Minibinder mutations against a DnaT-like ssDNA-binding protein

The target is the DnaT-like ssDNA-binding protein from Marispirochaeta aestuarii.

Target sequence: MTEGSEAASSAYPAETGKIFIVEDGSGVPGATSYLSILQADEYHGPRLNSVWINAQPAEKEKALIEASRYLEEEFGHKWVGFRRSCYQGLGWPRYGARNGLGERIEGIPRGVLRAAAEAALGILRGKNFPWAETARFIQPYIEKY

Starting minibinder: MLEELKKIHERAKRGEVSEEELEDFRRRAQKKLESMPPEEADKTSWELGKILEKVQKEIDKHR

Folding the sequences together gives this model.
Amino acid sequence: MTEGSEAASSAYPAETGKIFIVEDGSGVPGATSYLSILQADEYHGPRLNSVWINAQPAEKEKALIEASRYLEEEFGHKWVGFRRSCYQGLGWPRYGARNGLGERIEGIPRGVLRAAAEAALGILRGKNFPWAETARFIQPYIEKY
Amino acid sequence: MLEELKKIHERAKRGEVSEEELEDFRRRAQKKLESMPPEEADKTSWELGKILEKVQKEIDKHR
């Protein structure tokens, strides 16, 4: 069965403005999510997050879009460095970001991906999720003022 | 543009730089970086970022 490739990658609002568009680290124009469903499943599966594991693909996509929007609303004006393109839908990837070893950060930092995955789970759980703790994963990647 | 930011930094130490001026610089820098080769843009962005942080701290101190 080779049909798995058409998995529900975009459920709402479906048509002209594809709402679920994954940033893969290349600076994807109009991206709306830091994670694919597969990436989020790979994060949550080993952690046994059953709410995520049992959610429908459309629910997962919505949660990932909402999580990514939350990160941009809360931190988008503080990301270190500069966007690589004015067309990218999300704040990452960036120019001028370095890790603790002084190495250039390619694509999307792991902490940003983790924050998006945790925020998306929180959205599915209905907002009792401790958002402040999730924000800790992004602290190395925001400007300190 | 790095030299311009250094001058902005000196003015910021004297309380002469507003949030609006810094945002204008960021916008102009963003457009210029997009026209550079990626390797040069990354190096320049990193250097700018170090100074931008200092400028913001000066602006906050004088507010």

All structures and outcomes here are computed from predicted models of the binding interface, and none is measured.

The first candidate carries A41I in binder helix 3, and predicted affinity falls sharply. A41 rests against target Y95, whereas with isoleucine the binder cannot be placed reliably on the target. The space beside the tyrosine probably fits a methyl group and little more. The starting design remains the parent, the running best on which each candidate is built and against which it is judged.

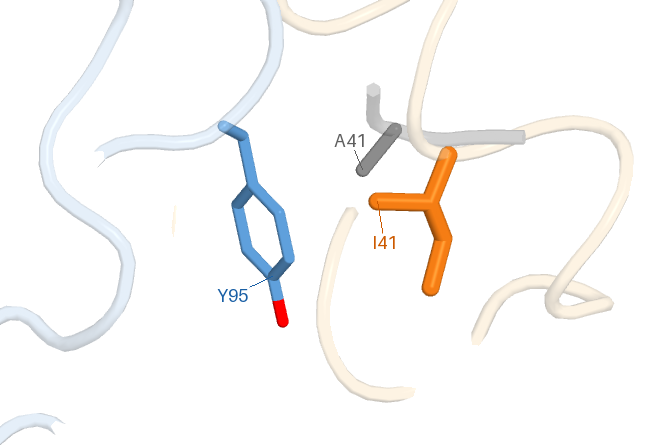
Binder mutation A41I beside target Y95, with the old side chain in gray, the new one in orange and target residues in blue. Throughout, dashed lines are the polar contacts of just the one model drawn; the discussion ignores those that don't recur across predictions.

With Q30M, in helix 2, predicted binding is greatly reduced. The parent's glutamine lies against target F82 and hydrogen bonds to the backbone of target R83, while the mutant has no dependable binding mode. Methionine is similar in length but lacks the amide, so the missing hydrogen bond is a plausible cause.

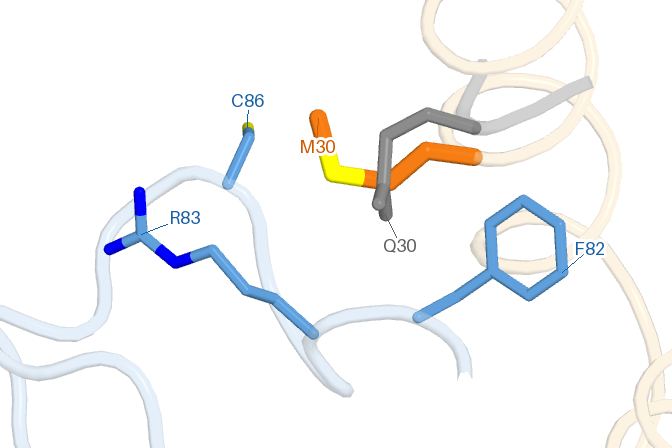
Q30M with target F82, R83 and C86.

E39D shortens an acidic side chain in helix 3, and predicted affinity rises. E39 has no persistent contact with the target, but D39 forms a salt bridge with target R104. The charge is the same, so the shorter, less flexible side chain may simply hold its carboxylate in a better place. This candidate becomes the parent.

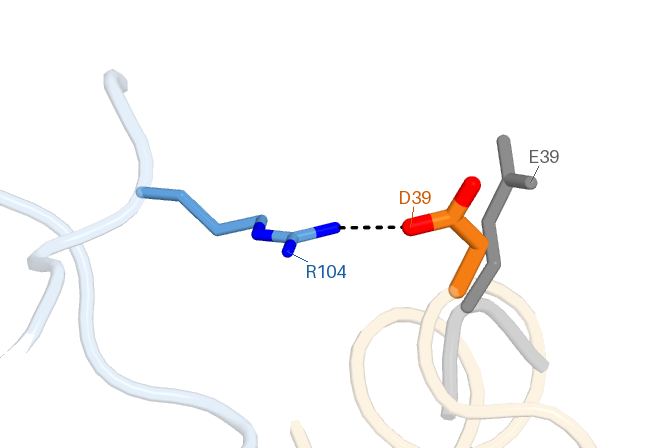
E39D with target R104.

When Q30R and D42N are made together, predicted affinity is much lower. In the parent, Q30 touches target F82 and R83 and bonds to the R83 backbone. D42, in helix 3, forms salt bridges with target R98 and R104 and a hydrogen bond to the backbone of target G96. The mutant binds in a different orientation, with R30 against target Y95 and N42 bonded to the target's R98 backbone. Both sets of polar contacts are lost, and this candidate cannot show which loss matters more.

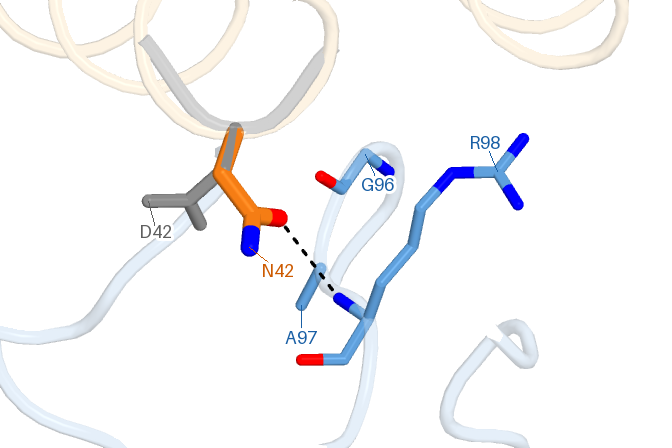
D42N from the Q30R and D42N pair, with the two binders overlaid near target G96, A97 and R98.

The next candidate combines K43E and W46Y in helix 3, and predicted binding is improved. K43 only grazes target R98, which carries the same charge, whereas E43 forms a salt bridge with it. Y46 lies against target G96 and R98, as the tryptophan does, and the backbone of binder D39 gains a hydrogen bond to target R104. Charge complementarity is an appealing explanation, although neither mutation is tested alone. Both are carried forward in the new parent.

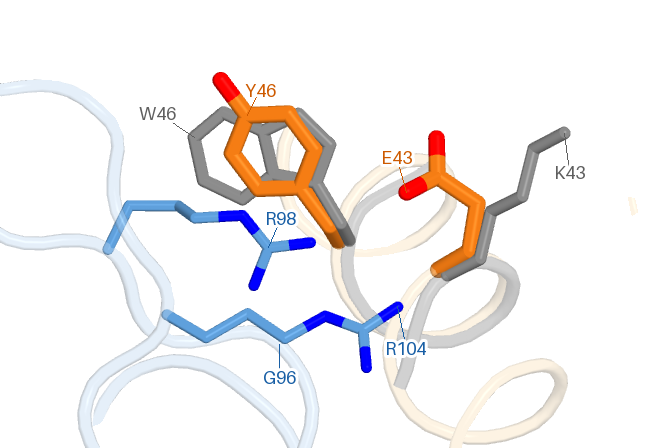
K43E and W46Y with target G96, R98 and R104.

With D42N alone, predicted affinity decreases. N42 still touches target Y95 and R104 and hydrogen bonds to R104, but the salt bridges to target R98 and R104 are gone, as is the bond to the target's G96 backbone. Since asparagine has nearly the shape of aspartate, the comparison suggests that this site needs the carboxylate itself. The parent keeps D42.

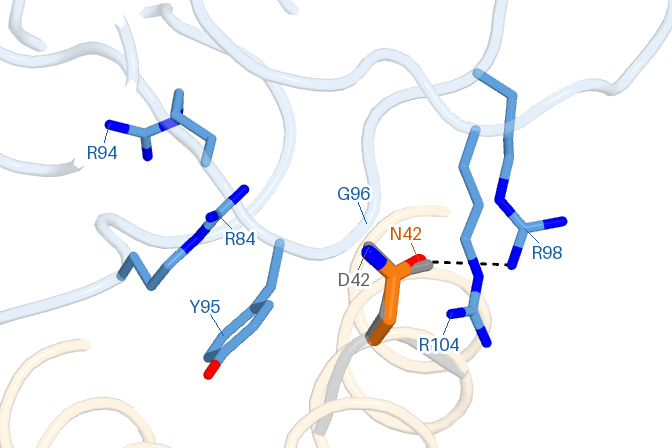
D42N among target Y95, G96, R98 and R104.

For A41L, predicted affinity is far lower than the parent's. Alanine's contact with target Y95 gives way to a complex that cannot be modelled with confidence. Leucine branches one carbon farther out than isoleucine yet fares similarly, which points to bulk as the problem more than branch position.

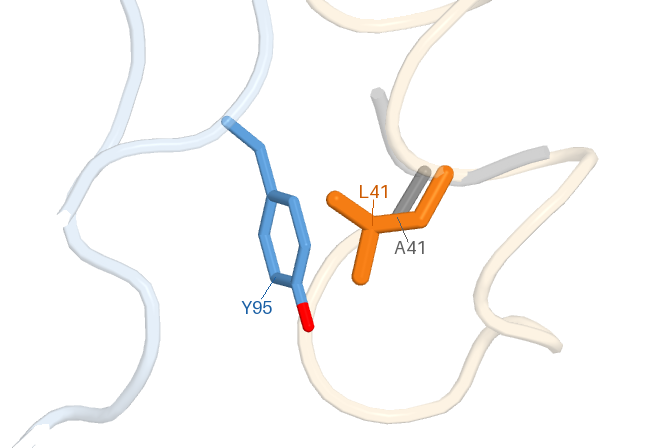
A41L beside target Y95.

Pairing E43K with L48W, both in helix 3, lowers predicted affinity. Position 43 loses its salt bridge with target R98 and now puts a positive charge near target R104. W48 touches target F82 as the leucine does, but binder Q30 loses its own contact with that ring. Repulsion and crowding could each contribute, and the pair does not separate them. Neither mutation is kept.

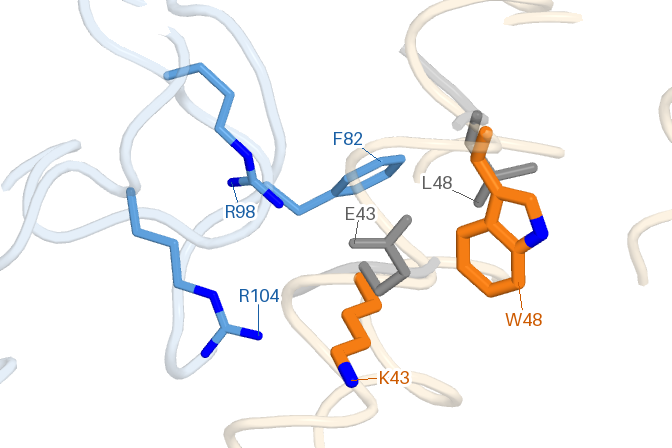
E43K and L48W with target F82, R98 and R104.

A41I is then combined with D42H, and predicted binding is severely reduced. The binder adopts another orientation, in which position 41 leaves target Y95 for R98. Position 42 gives up its network with target Y95, G96, R98 and R104, and the histidine instead hydrogen bonds to target E143 and touches Y145. A41I is already very costly alone in the starting design, so the histidine's share is unclear.

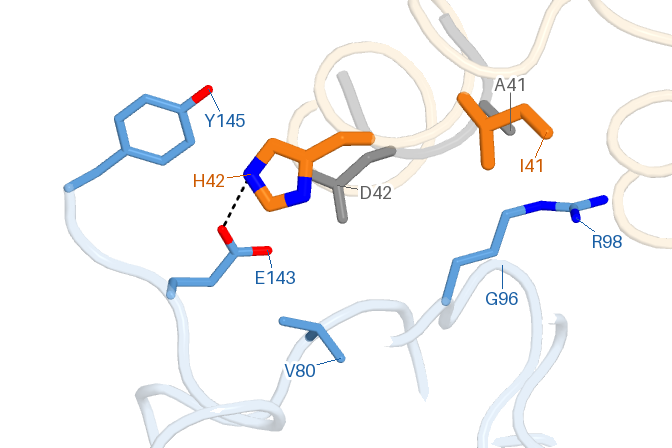
A41I and D42H, with the two binders overlaid near target R98, E143 and Y145.

S45T adds a methyl group in helix 3, and predicted affinity drops steeply. S45 sits against both F82 and Y95 of the target, and with threonine the model finds no trustworthy arrangement of the two chains. The hydroxyl is retained, so a very tight fit against the rings is the likelier explanation, perhaps compounded by threonine's poorer fit to a helix.

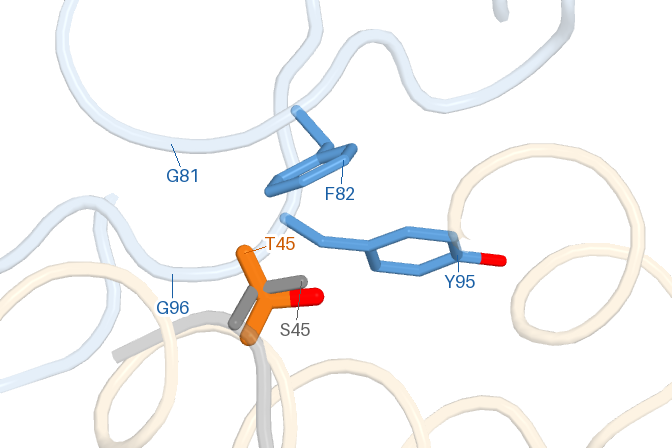
S45T with target G81, F82, Y95 and G96.

With L33Y, in helix 2, predicted affinity decreases markedly. L33 makes a hydrophobic contact with target F82, while the tyrosine variant has no well-defined position on the target. Aromatic rings can pair favorably, but this one is probably too large and rigid for the space.

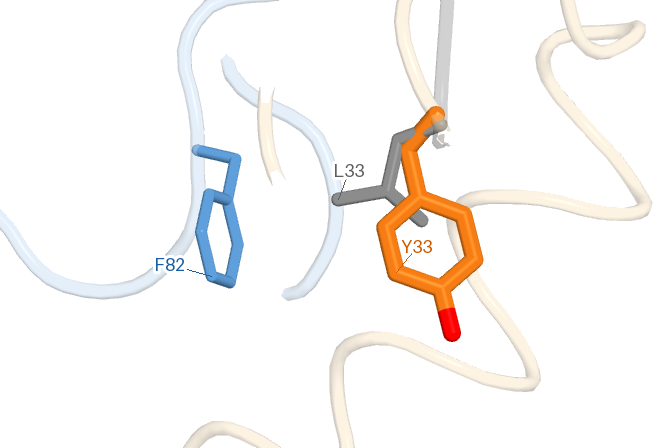
L33Y beside target F82, with the variant overlaid on the parent.

For S45I, predicted binding is strongly reduced. Serine's contacts with target F82 and Y95 are again replaced by an uncertain complex. A hydrophobic side chain might seem suited to aromatic neighbors, but isoleucine is larger than threonine and presumably meets the same lack of room.

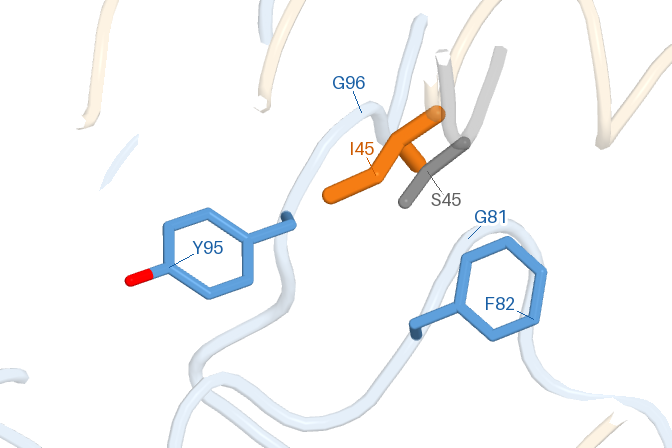
S45I with target G81, F82, Y95 and G96.

Q30L and S45M come together in one candidate, and predicted affinity falls a long way. No credible binding mode emerges. Leucine cannot make glutamine's hydrogen bond to the target's R83 backbone, and methionine brings a long side chain to the spot where serine meets target F82 and Y95. Either could be enough, given the earlier single mutations at these positions.

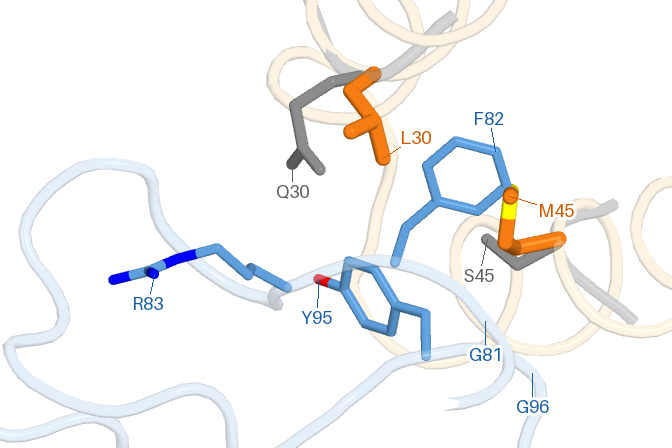
Q30L and S45M overlaid on the parent, with target F82, R83 and Y95.

L33I swaps leucine for its isomer, and predicted affinity is higher. L33 touches only target F82, whereas I33 reaches both F82 and Y95. Moving the branch appears to fit the side chain to both rings without the added bulk of tyrosine. This candidate becomes the parent.

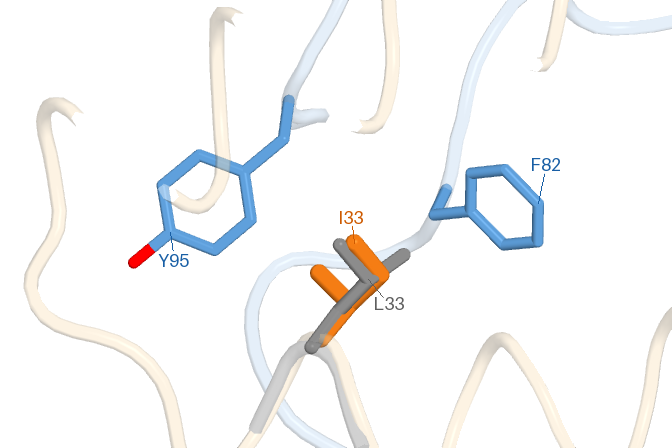
L33I with target F82 and Y95.

With Y46M, predicted affinity falls. Methionine contacts target G96 and R98 just as tyrosine does, so the local contacts do not explain the difference. A flat ring may cover the glycine and arginine better than a flexible chain. Farther along helix 3, binder E53 also loses its contact with target E143. The parent keeps Y46.

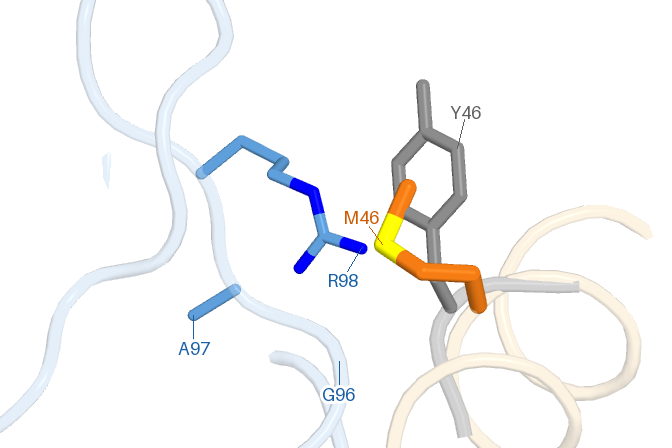
Y46M with target G96, A97 and R98.

For Q30R alone, predicted affinity is much lower. Q30 lies against target F82 and R83 and bonds to the R83 backbone, while the arginine variant cannot be docked with any certainty. Arginine can donate hydrogen bonds, but it is longer and brings positive charge near the target's arginines. Together with the methionine result, this suggests that both glutamine's size and its neutral amide matter.

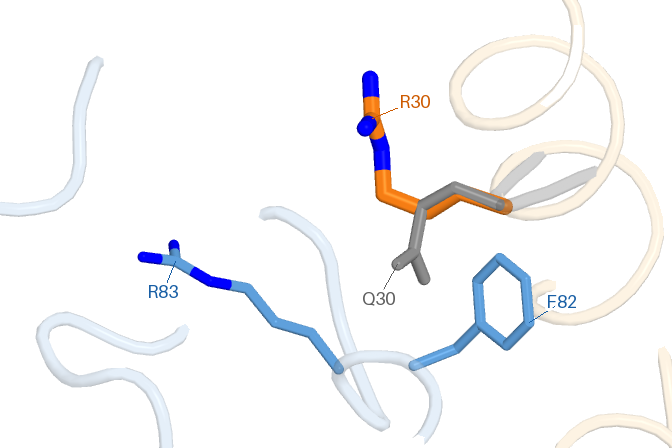
Q30R overlaid on the parent, with target F82 and R83.

A candidate with R26W in helix 2 and S45W in helix 3 shows a large decrease in predicted affinity. Its placement on the target is unresolved. Tryptophan cannot reproduce the salt bridge from R26 to target E143, and it is far larger than the serine beside target F82 and Y95. Because even threonine is very costly at position 45, this result says little about R26 by itself.

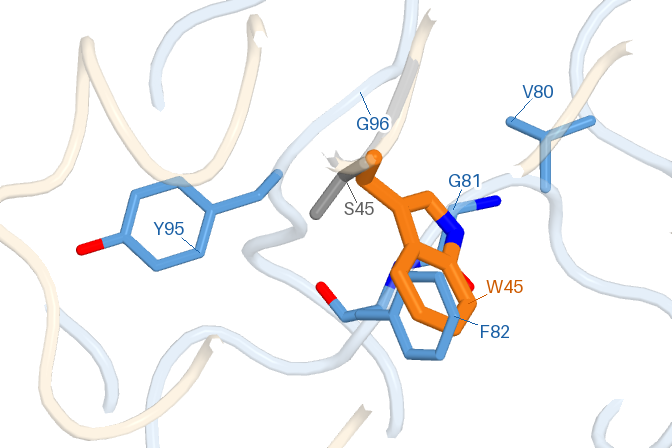
S45W from the R26W and S45W pair, overlaid on the parent, with target F82, Y95 and G96.

The best design overall carries L33I, E39D, K43E and W46Y. Its predicted affinity is much higher than that of the starting design, and its interface is modelled with confidence.

Final minibinder: MLEELKKIHERAKRGEVSEEELEDFRRRAQKKIESMPPDEADETSYELGKILEKVQKEIDKHR

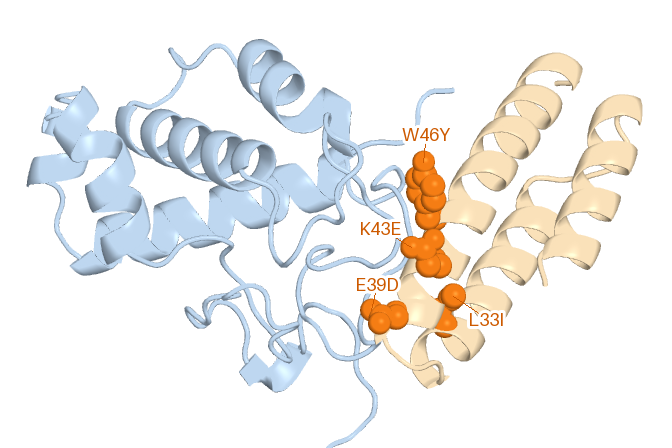
The final complex, with the target in pale blue, the binder in pale orange and side chains that differ from the start as orange spheres.

The predictions favor a binder that fits closely around the target's loop residues F82 and Y95. Binder A29, Q30, L48 and L52 contact F82, A41 contacts Y95, and I33 and S45 touch both. Positions 41 and 45 do best with their small alanine and serine, and position 33 prefers isoleucine to leucine. Position 30 favors glutamine, which bonds to the target's R83 backbone.

Opposite target R98 and R104, the predictions favor the acidic cluster of binder D39, D42 and E43, with an aromatic residue at 46 against target G96 and R98. The evidence is direct for D39 and D42, while E43 is only ever changed alongside another mutation. At the edges, binder R26 pairs with target E143, E34 bonds to the backbone of target C86, and E53, Q56 and K57 meet target residues E143 to Y145, although none of these binder positions is tested alone. The changes to avoid are extra bulk at 41 or 45, a large ring at 33, replacement of Q30, loss of the charge at 42 and, more tentatively, positive charge facing the target's arginines.